# Editing a minibinder against a bacterial flavodoxin-like domain-containing protein

Target sequence: MTSLVVYYSLTGKTRLAAQAIAETLNAPLVEIQETRPIPVPFVYISGGFAAFTNRGRNICPMEVDIKQYDRIFVGSPIWASRPAPAVNSFIYQTDFDGPDIVPFFTMGGDNAEKALANITAKIEKSRGKVAGSFAITSYKMSGEEIIARAKEAIKKFSS

Starting binder sequence: NYEEVIDELADEIEEVEEATEGMTKEEIYNKGKDLSEEIKEDLEKLLEELEESSEESGDDDDAELAEDLRRFLAFMKDFFDGGLDADQ

Predicted complex (target, then binder):
Amino acid sequence: MTSLVVYYSLTGKTRLAAQAIAETLNAPLVEIQETRPIPVPFVYISGGFAAFTNRGRNICPMEVDIKQYDRIFVGSPIWASRPAPAVNSFIYQTDFDGPDIVPFFTMGGDNAEKALANITAKIEKSRGKVAGSFAITSYKMSGEEIIARAKEAIKKFSS
Amino acid sequence: NYEEVIDELADEIEEVEEATEGMTKEEIYNKGKDLSEEIKEDLEKLLEELEESSEESGDDDDAELAEDLRRFLAFMKDFFDGGLDADQ
Repeated sequence: MTSLVVYYSLTGKTRLAAQAIAETLNAPLVEIQETRPIPVPFVYISGGFAAFTNRGRNICPMEVDIKQYDRIFVGSPIWASRPAPAVNSFIYQTDFDGPDIVPFFTMGGDNAEKALANITAKIEKSRGKVAGSFAITSYKMSGEEIIARAKEAIKKFSS
Repeated sequence: NYEEVIDELADEIEEVEEATEGMTKEEIYNKGKDLSEEIKEDLEKLLEELEESSEESGDDDDAELAEDLRRFLAFMKDFFDGGLDADQ
């Protein structure tokens, strides 16, 4: 089974989780990059509002063919009970027909249920099949702790 | 109506964010704080209109939008109670 890991991260916590997943699965890792990053003080205005309204943000061109993989992991932080808007843009512009899709989140609280339902609906609207999902608590955790939780979370996908 | 208000707010937010280019962290924070207060007021007015429309029409779509807007307003309020990690 071949896997790809695609993710967005603003402050690096989702990046640490995505890196750990990709390393464990020996999978390529691709970062979703915004053409203009959100200024950190604006995260709860610009990012939160865009996430809340299911809007995207302009992202850099991505040279990835997701159809050559059996499984795609799609990682995001949770903003306003939704994926980050850069992840929305990736999903809206991608035809997911073919691979199994596994969305995952890093989160501060314990409210992943709405975010998981929301990203699942978006992936399915883009013809994707969601074959599992998970969330990792990252608030006030060390990088080592985030890495360990990511490795634990993907044990059920180690095939 | 709802979509027009959302589109106007999205444009305003983008405009203010772009204007922060080259500013100090303190200046960006102050711009964000001022914008947050303005957005809150506009969204609270929108919420009142959605609640009135929902009661008059019985339209479940307006009630659902009102609930989502209430949740977003609560999310914004938490922003000013402390700094938060964007990758929560």

All structures and outcomes described here are computed predictions, not experimental measurements.

## E17I

E17I is expected to reduce affinity. In the binder's first helix, E17 forms a salt bridge with target R57, hydrogen-bonds to S46 and rests against P39 and F42. Isoleucine keeps only the F42 contact, so the lost polar interactions probably account for the drop. The edit is discarded.

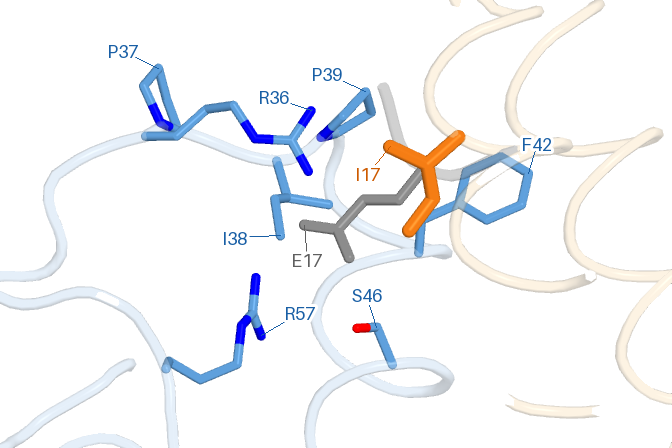
E17I near target P39, F42, S46 and R57, with the old side chain gray, the new one orange and target residues blue. Dashes in these pictures mark polar contacts in a single prediction; only those that persist from model to model count as bonds in the text.

## E17V

With E17V, predicted affinity also falls. Valine touches target I38 and F42, and its backbone hydrogen-bonds to R36, but it cannot replace the carboxylate's bonds to S46 and R57. Greasy contact seems a poor substitute here, and the starting design stays ahead.

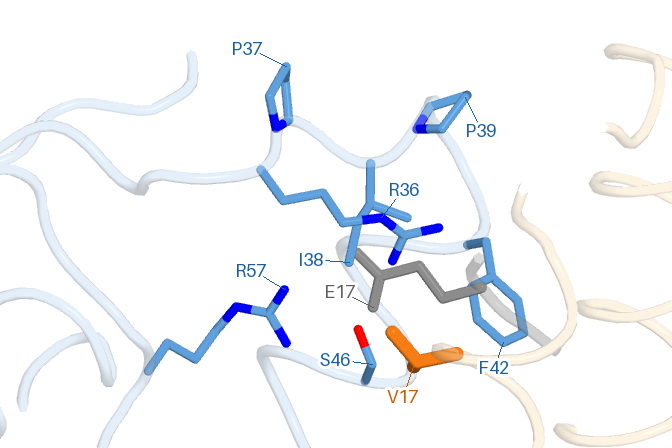
E17V beside target R36, I38, F42, S46 and R57.

## T20K + F72L

T20K + F72L comes out far behind in the prediction. Binder residue 20 shifts from target F42 to P39. In the third helix, F72 lies against target G48, F49 and F52, whereas leucine misses G48. A flat ring may suit the space beside that glycine better, though either edit could be responsible.

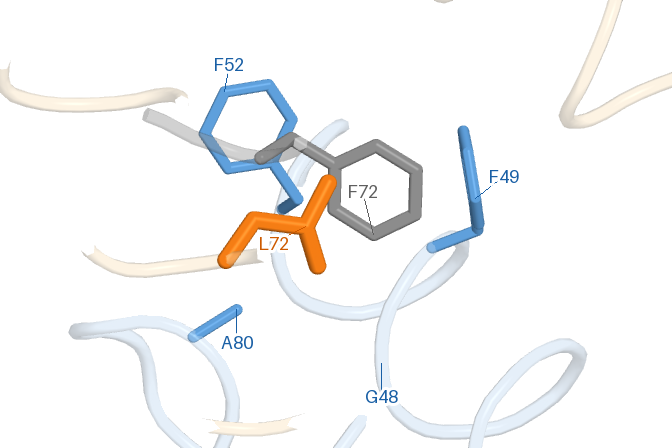
F72L with target G48, F49, F52 and A80.

## Y29R

Y29R leaves predicted binding about the same and is not kept. The tyrosine, in the binder's second helix, leans on target P41, which arginine only grazes. That contact appears to contribute little.

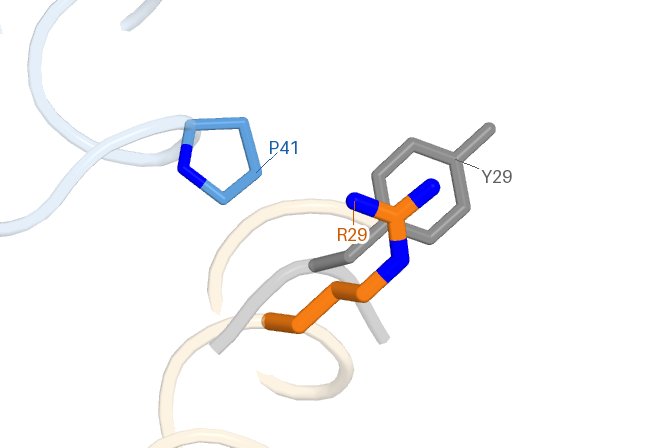
Y29R next to target P41.

## I28M + L35R + D87S

Predicted affinity falls sharply with I28M + L35R + D87S. Binder residue 28 trades target P41 and F42 for P39, and arginine at 35 gives up leucine's hydrophobic contact with I45. In the binder's tail, D87 hydrogen-bonds to the target's S9–K13 loop, while serine has only a backbone bond to W79. The blame cannot be divided among these losses.

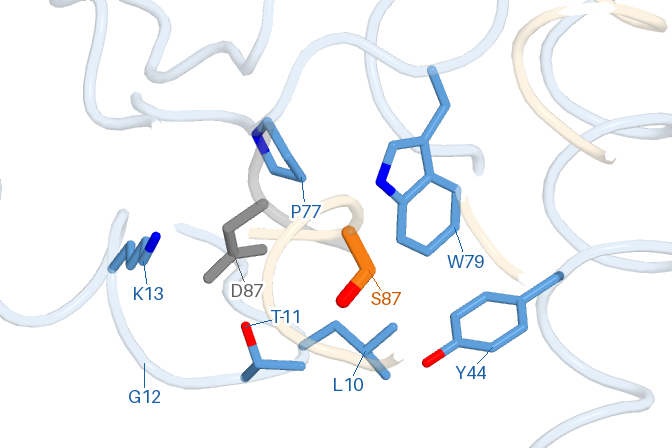
D87S with target T11, G12, K13 and W79.

## D68G

D68G is expected to enhance affinity and becomes the best design so far. The third-helix aspartate touches target F52 and forms salt bridges with R82 and K114, while glycine hardly reaches F52. Elsewhere, binder A10, L65 and F72 gain contacts with target F49, F52 and I45, respectively. Removing the side chain may let the helices settle onto this hydrophobic surface, outweighing the lost charge pairs.

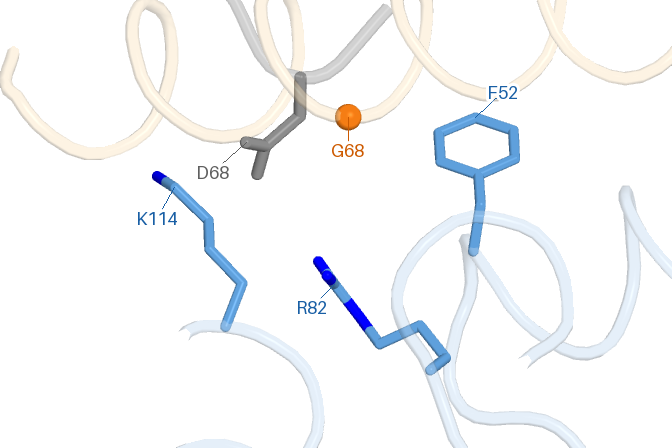
D68G with target F52, R82 and K114.

## I6M + E17D + E18D

Adding I6M + E17D + E18D reduces predicted binding, so all are dropped. Methionine extends from target F49 to F52 and T53. D17 retains the bonds that E17 now makes to target R36, R57 and S46 but leaves P39, and D18 loses the salt bridge to R36. The shorter acids may lack reach, although no edit is isolated.

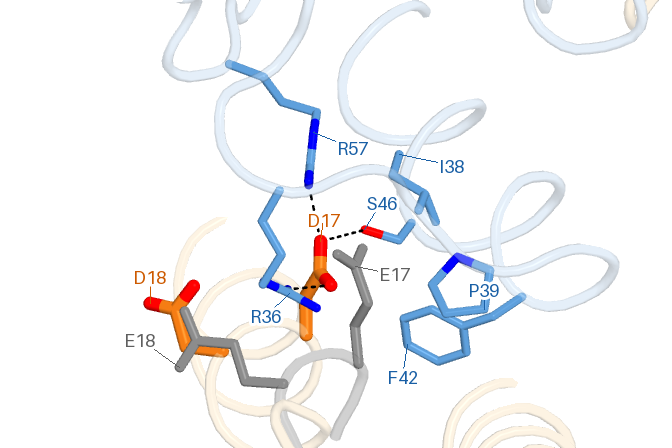
E17D and E18D with target R36, P39, F42, S46 and R57.

## I6L + R71D

I6L + R71D comes out ahead in the prediction, and both edits join D68G in the best design so far. Leucine keeps target F49 and adds T53. Aspartate at 71 gives up arginine's hydrogen bond to target S81 but forms a salt bridge with K114, as binder E67 now does too. Acid plausibly suits this basic patch, though the leucine may share the credit.

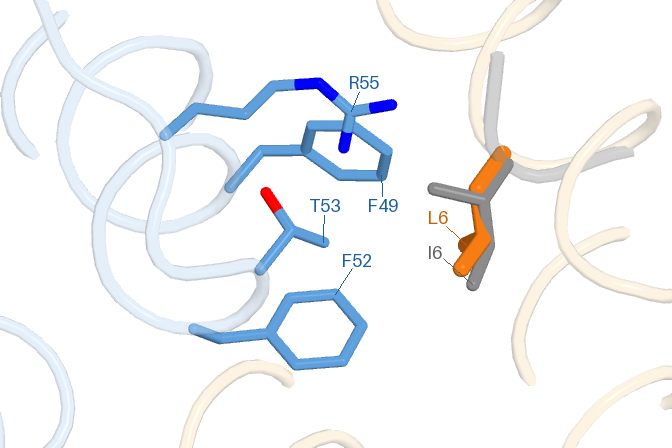
I6L with target F49, F52, T53 and R55.

## F79S

Predicted binding is essentially unchanged by F79S, which is not carried forward. The third-helix phenylalanine touches target P41 and Y44, and serine keeps only Y44. Binder L84 also comes to rest on Y44, perhaps compensating for the missing ring.

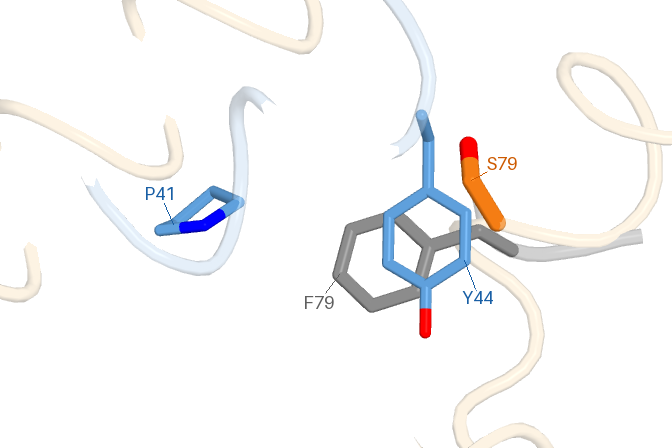
F79S beside target P41 and Y44.

## E17I + G68A + F72Y

With E17I + G68A + F72Y, predicted affinity falls. Isoleucine again forfeits the bonds to the target's arginines and S46. Alanine, like glycine, only skims target F52 and R82. Tyrosine keeps G48, F49 and F52, adds A80 and hydrogen-bonds to the I45 backbone. Because E17I is unfavorable alone, this variant says little about the tyrosine.

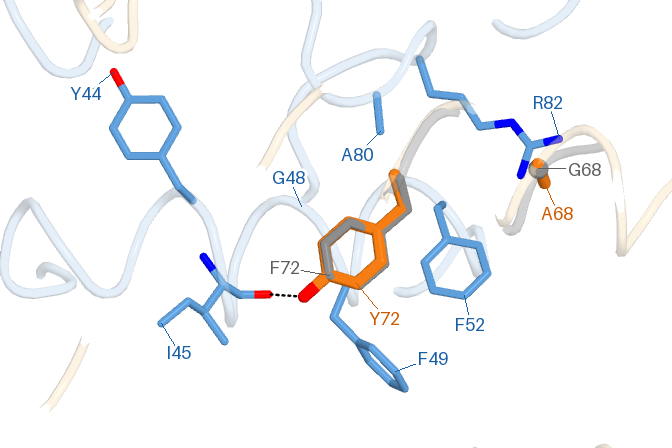
F72Y and G68A with target I45, G48, F49, F52, A80 and R82.

## E17I + Y29N + F72M

E17I + Y29N + F72M is expected to reduce affinity greatly. Binder residue 17 loses its polar partners, and asparagine at 29 all but leaves target P41. Methionine at 72 exchanges target I45 for A80 while retaining G48, F49 and F52. Replacing a rigid ring with a flexible chain may compound the cost of E17I.

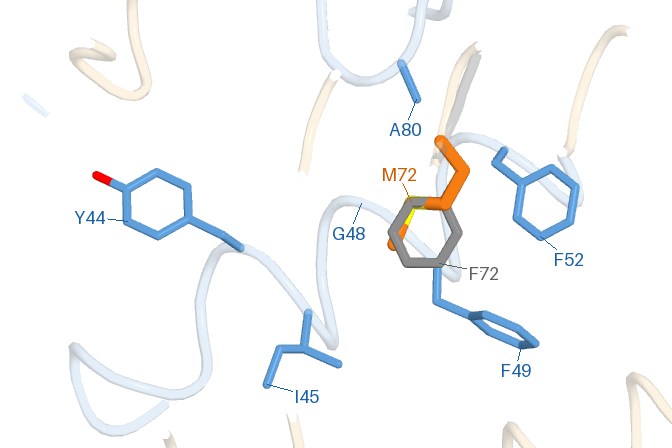
F72M with target I45, G48, F49, F52 and A80.

## V16A + F75I

The V16A + F75I variant comes out behind in the prediction. Alanine still touches target F42. In the third helix, however, F75 spans target V43, Y44, G48, W79 and A80, and isoleucine reaches only Y44. Binder D71 also loses its salt bridge to K114. An underfilled pocket is a likely cause, though V16A may contribute.

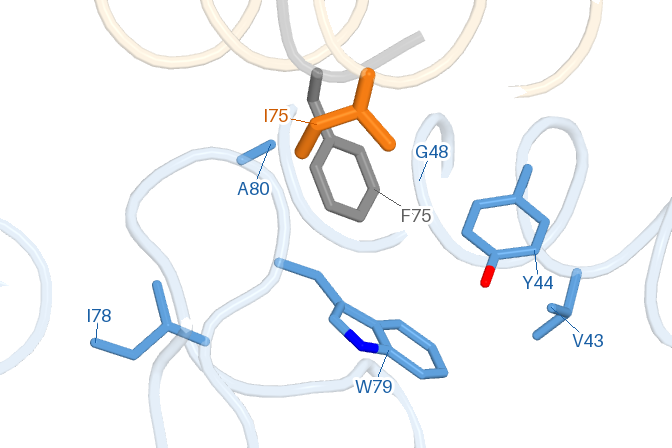
F75I with target V43, Y44, G48, W79 and A80.

## E67D + L69R

Predicted binding is much reduced by E67D + L69R. The shorter acid at 67 loses its salt bridge to target K114. Arginine at 69 still touches target F52, but brings a positive charge to a hydrophobic site, and the binder's L65 loses contact with that ring. Either change could be costly.

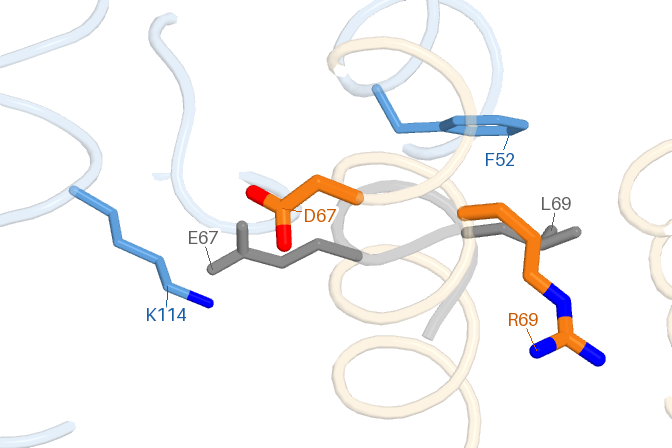
E67D and L69R with target F52 and K114.

## D7E

D7E makes no clear difference to predicted affinity and is set aside. Both acids form a salt bridge from the first helix to target R55, whose flexible side chain can presumably accommodate either length.

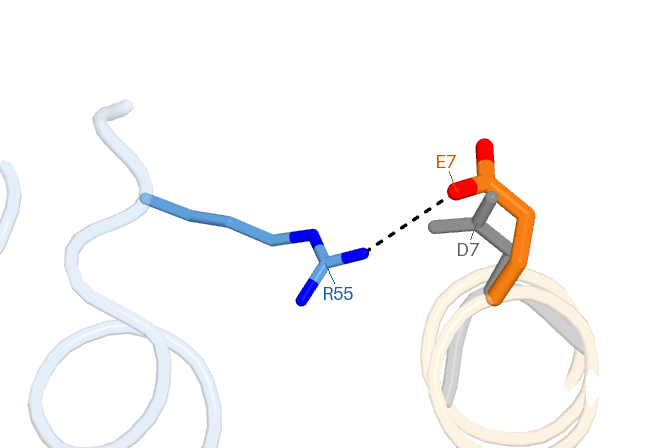
D7E beside target R55.

## F80V

F80V comes out about level in the prediction and is not kept. The third-helix phenylalanine touches target I45, while valine has no persistent target contact. This ring seems dispensable, perhaps because other binder residues also cover I45.

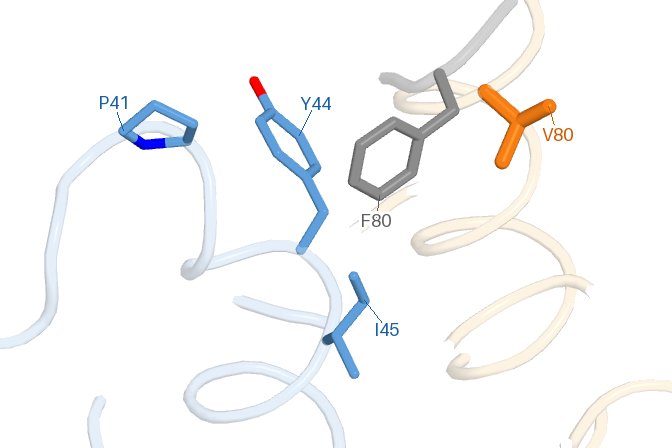
F80V with target P41, Y44 and I45.

## L65K + F72S + D87N

Predicted affinity drops steeply with L65K + F72S + D87N. Lysine abandons leucine's contact with target F52. Serine keeps F52 but leaves I45, G48 and F49. Asparagine loses the aspartate's hydrogen bonds to the target's S9–K13 loop and finds no stable partner. With both the third helix and the tail disrupted, no single cause stands out.

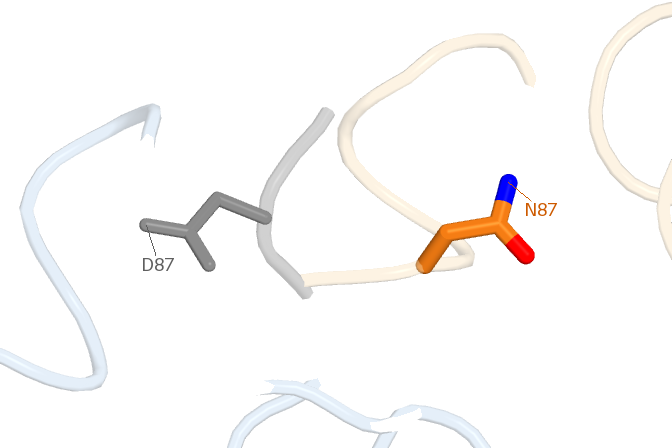
D87N, with the old binder laid onto the new pose and no target residue close enough to draw.

## G68A + F72I

G68A + F72I is expected to lower affinity substantially. Alanine now presses on target F52, and isoleucine exchanges I45 for A80 while keeping G48, F49 and F52. Binder L6 and L65 lose target T53 and F52, respectively. A branched side chain may fit less snugly than the ring, or the added methyl at 68 may displace the helix.

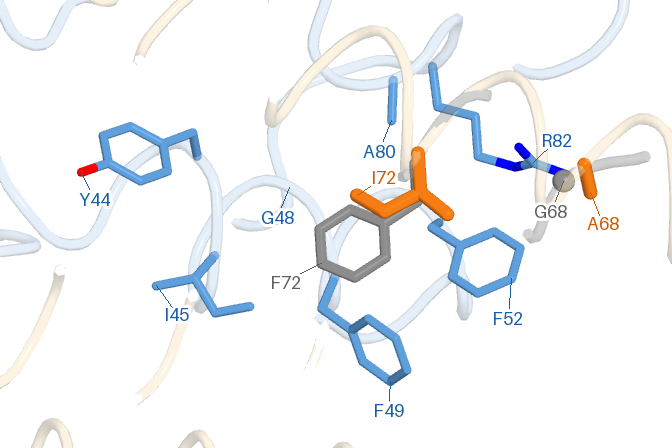
F72I and G68A with target I45, G48, F49, F52, A80 and R82.

## S36I + L69V + D87T

With S36I + L69V + D87T, predicted binding is improved, and all three edits are kept. In the second helix, isoleucine packs against target I45, which serine scarcely reaches. Valine preserves the contact with F52. Threonine gives up aspartate's bonds to the target loop's backbone, but hydrogen-bonds to T11, touches V40 and V43, and makes a backbone bond to W79. Binder D71 gains a salt bridge with R82. Extra hydrophobic contact may explain the gain, though no edit is tested alone.

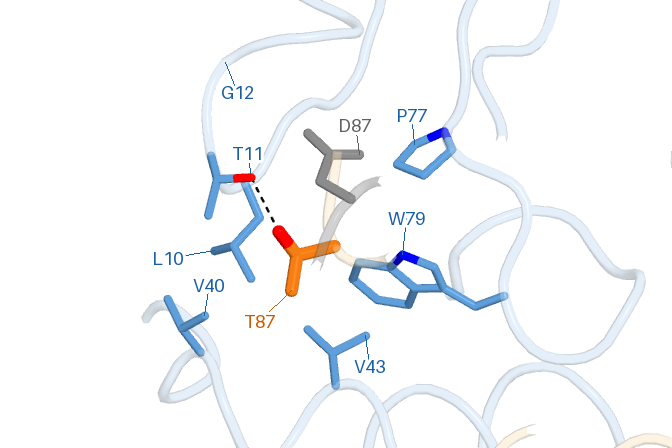
D87T with target T11, V40, V43 and W79.

## The final design

The best design overall carries I6L + S36I + D68G + L69V + R71D + D87T. It comes out far ahead of the start in the prediction, with a confidently modelled interface.

Final binder sequence: NYEEVLDELADEIEEVEEATEGMTKEEIYNKGKDLIEEIKEDLEKLLEELEESSEESGDDDDAELAEGVRDFLAFMKDFFDGGLDATQ

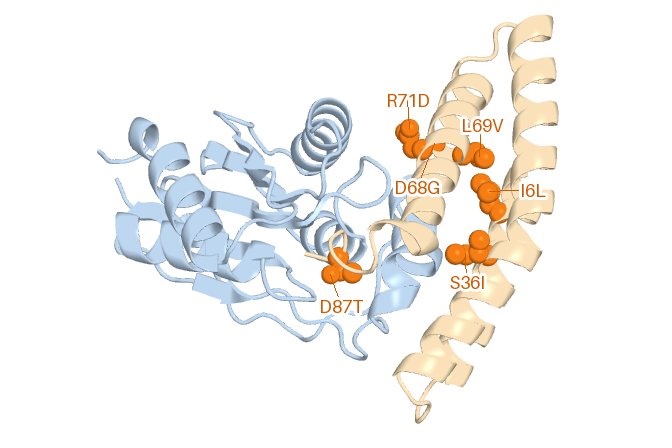
The final complex, with the target pale blue, the binder pale orange and side chains that differ from the start as orange spheres.

## What this target wants

The predictions favor hydrophobic coverage of the target helix running from V40 to T53. Binder L6, L9, A10 and I13 cover target F49, while V16, T20 and I28 meet F42. L35 and I36 meet I45, and V69 meets F52. Phenylalanines at binder 72 and 75 spread across this surface. Every variant replacing either is predicted to bind less well, although each also carries other edits. The aromatics at 29, 79 and 80 appear individually dispensable.

Around that surface, the predictions favor acids facing the target's basic residues: E17 for R36 and R57, either acid at 7 for R55, E67 for K114, and D71 for R82 and K114. Binder position 68 is the exception, where glycine is preferred to aspartate despite the lost salt bridges.

In the tail, the favored design places T87 between target T11, V40 and V43, while Q88 hydrogen-bonds along the S9–T14 segment. Serine and asparagine at 87 appear only in combinations predicted to be far weaker.

The clearest thing to avoid is a hydrophobic replacement for E17. On the weaker evidence of combined edits, the predictions also disfavor shortening the acids at 18 and 67, or putting positive charges at the hydrophobic positions 35, 65 and 69.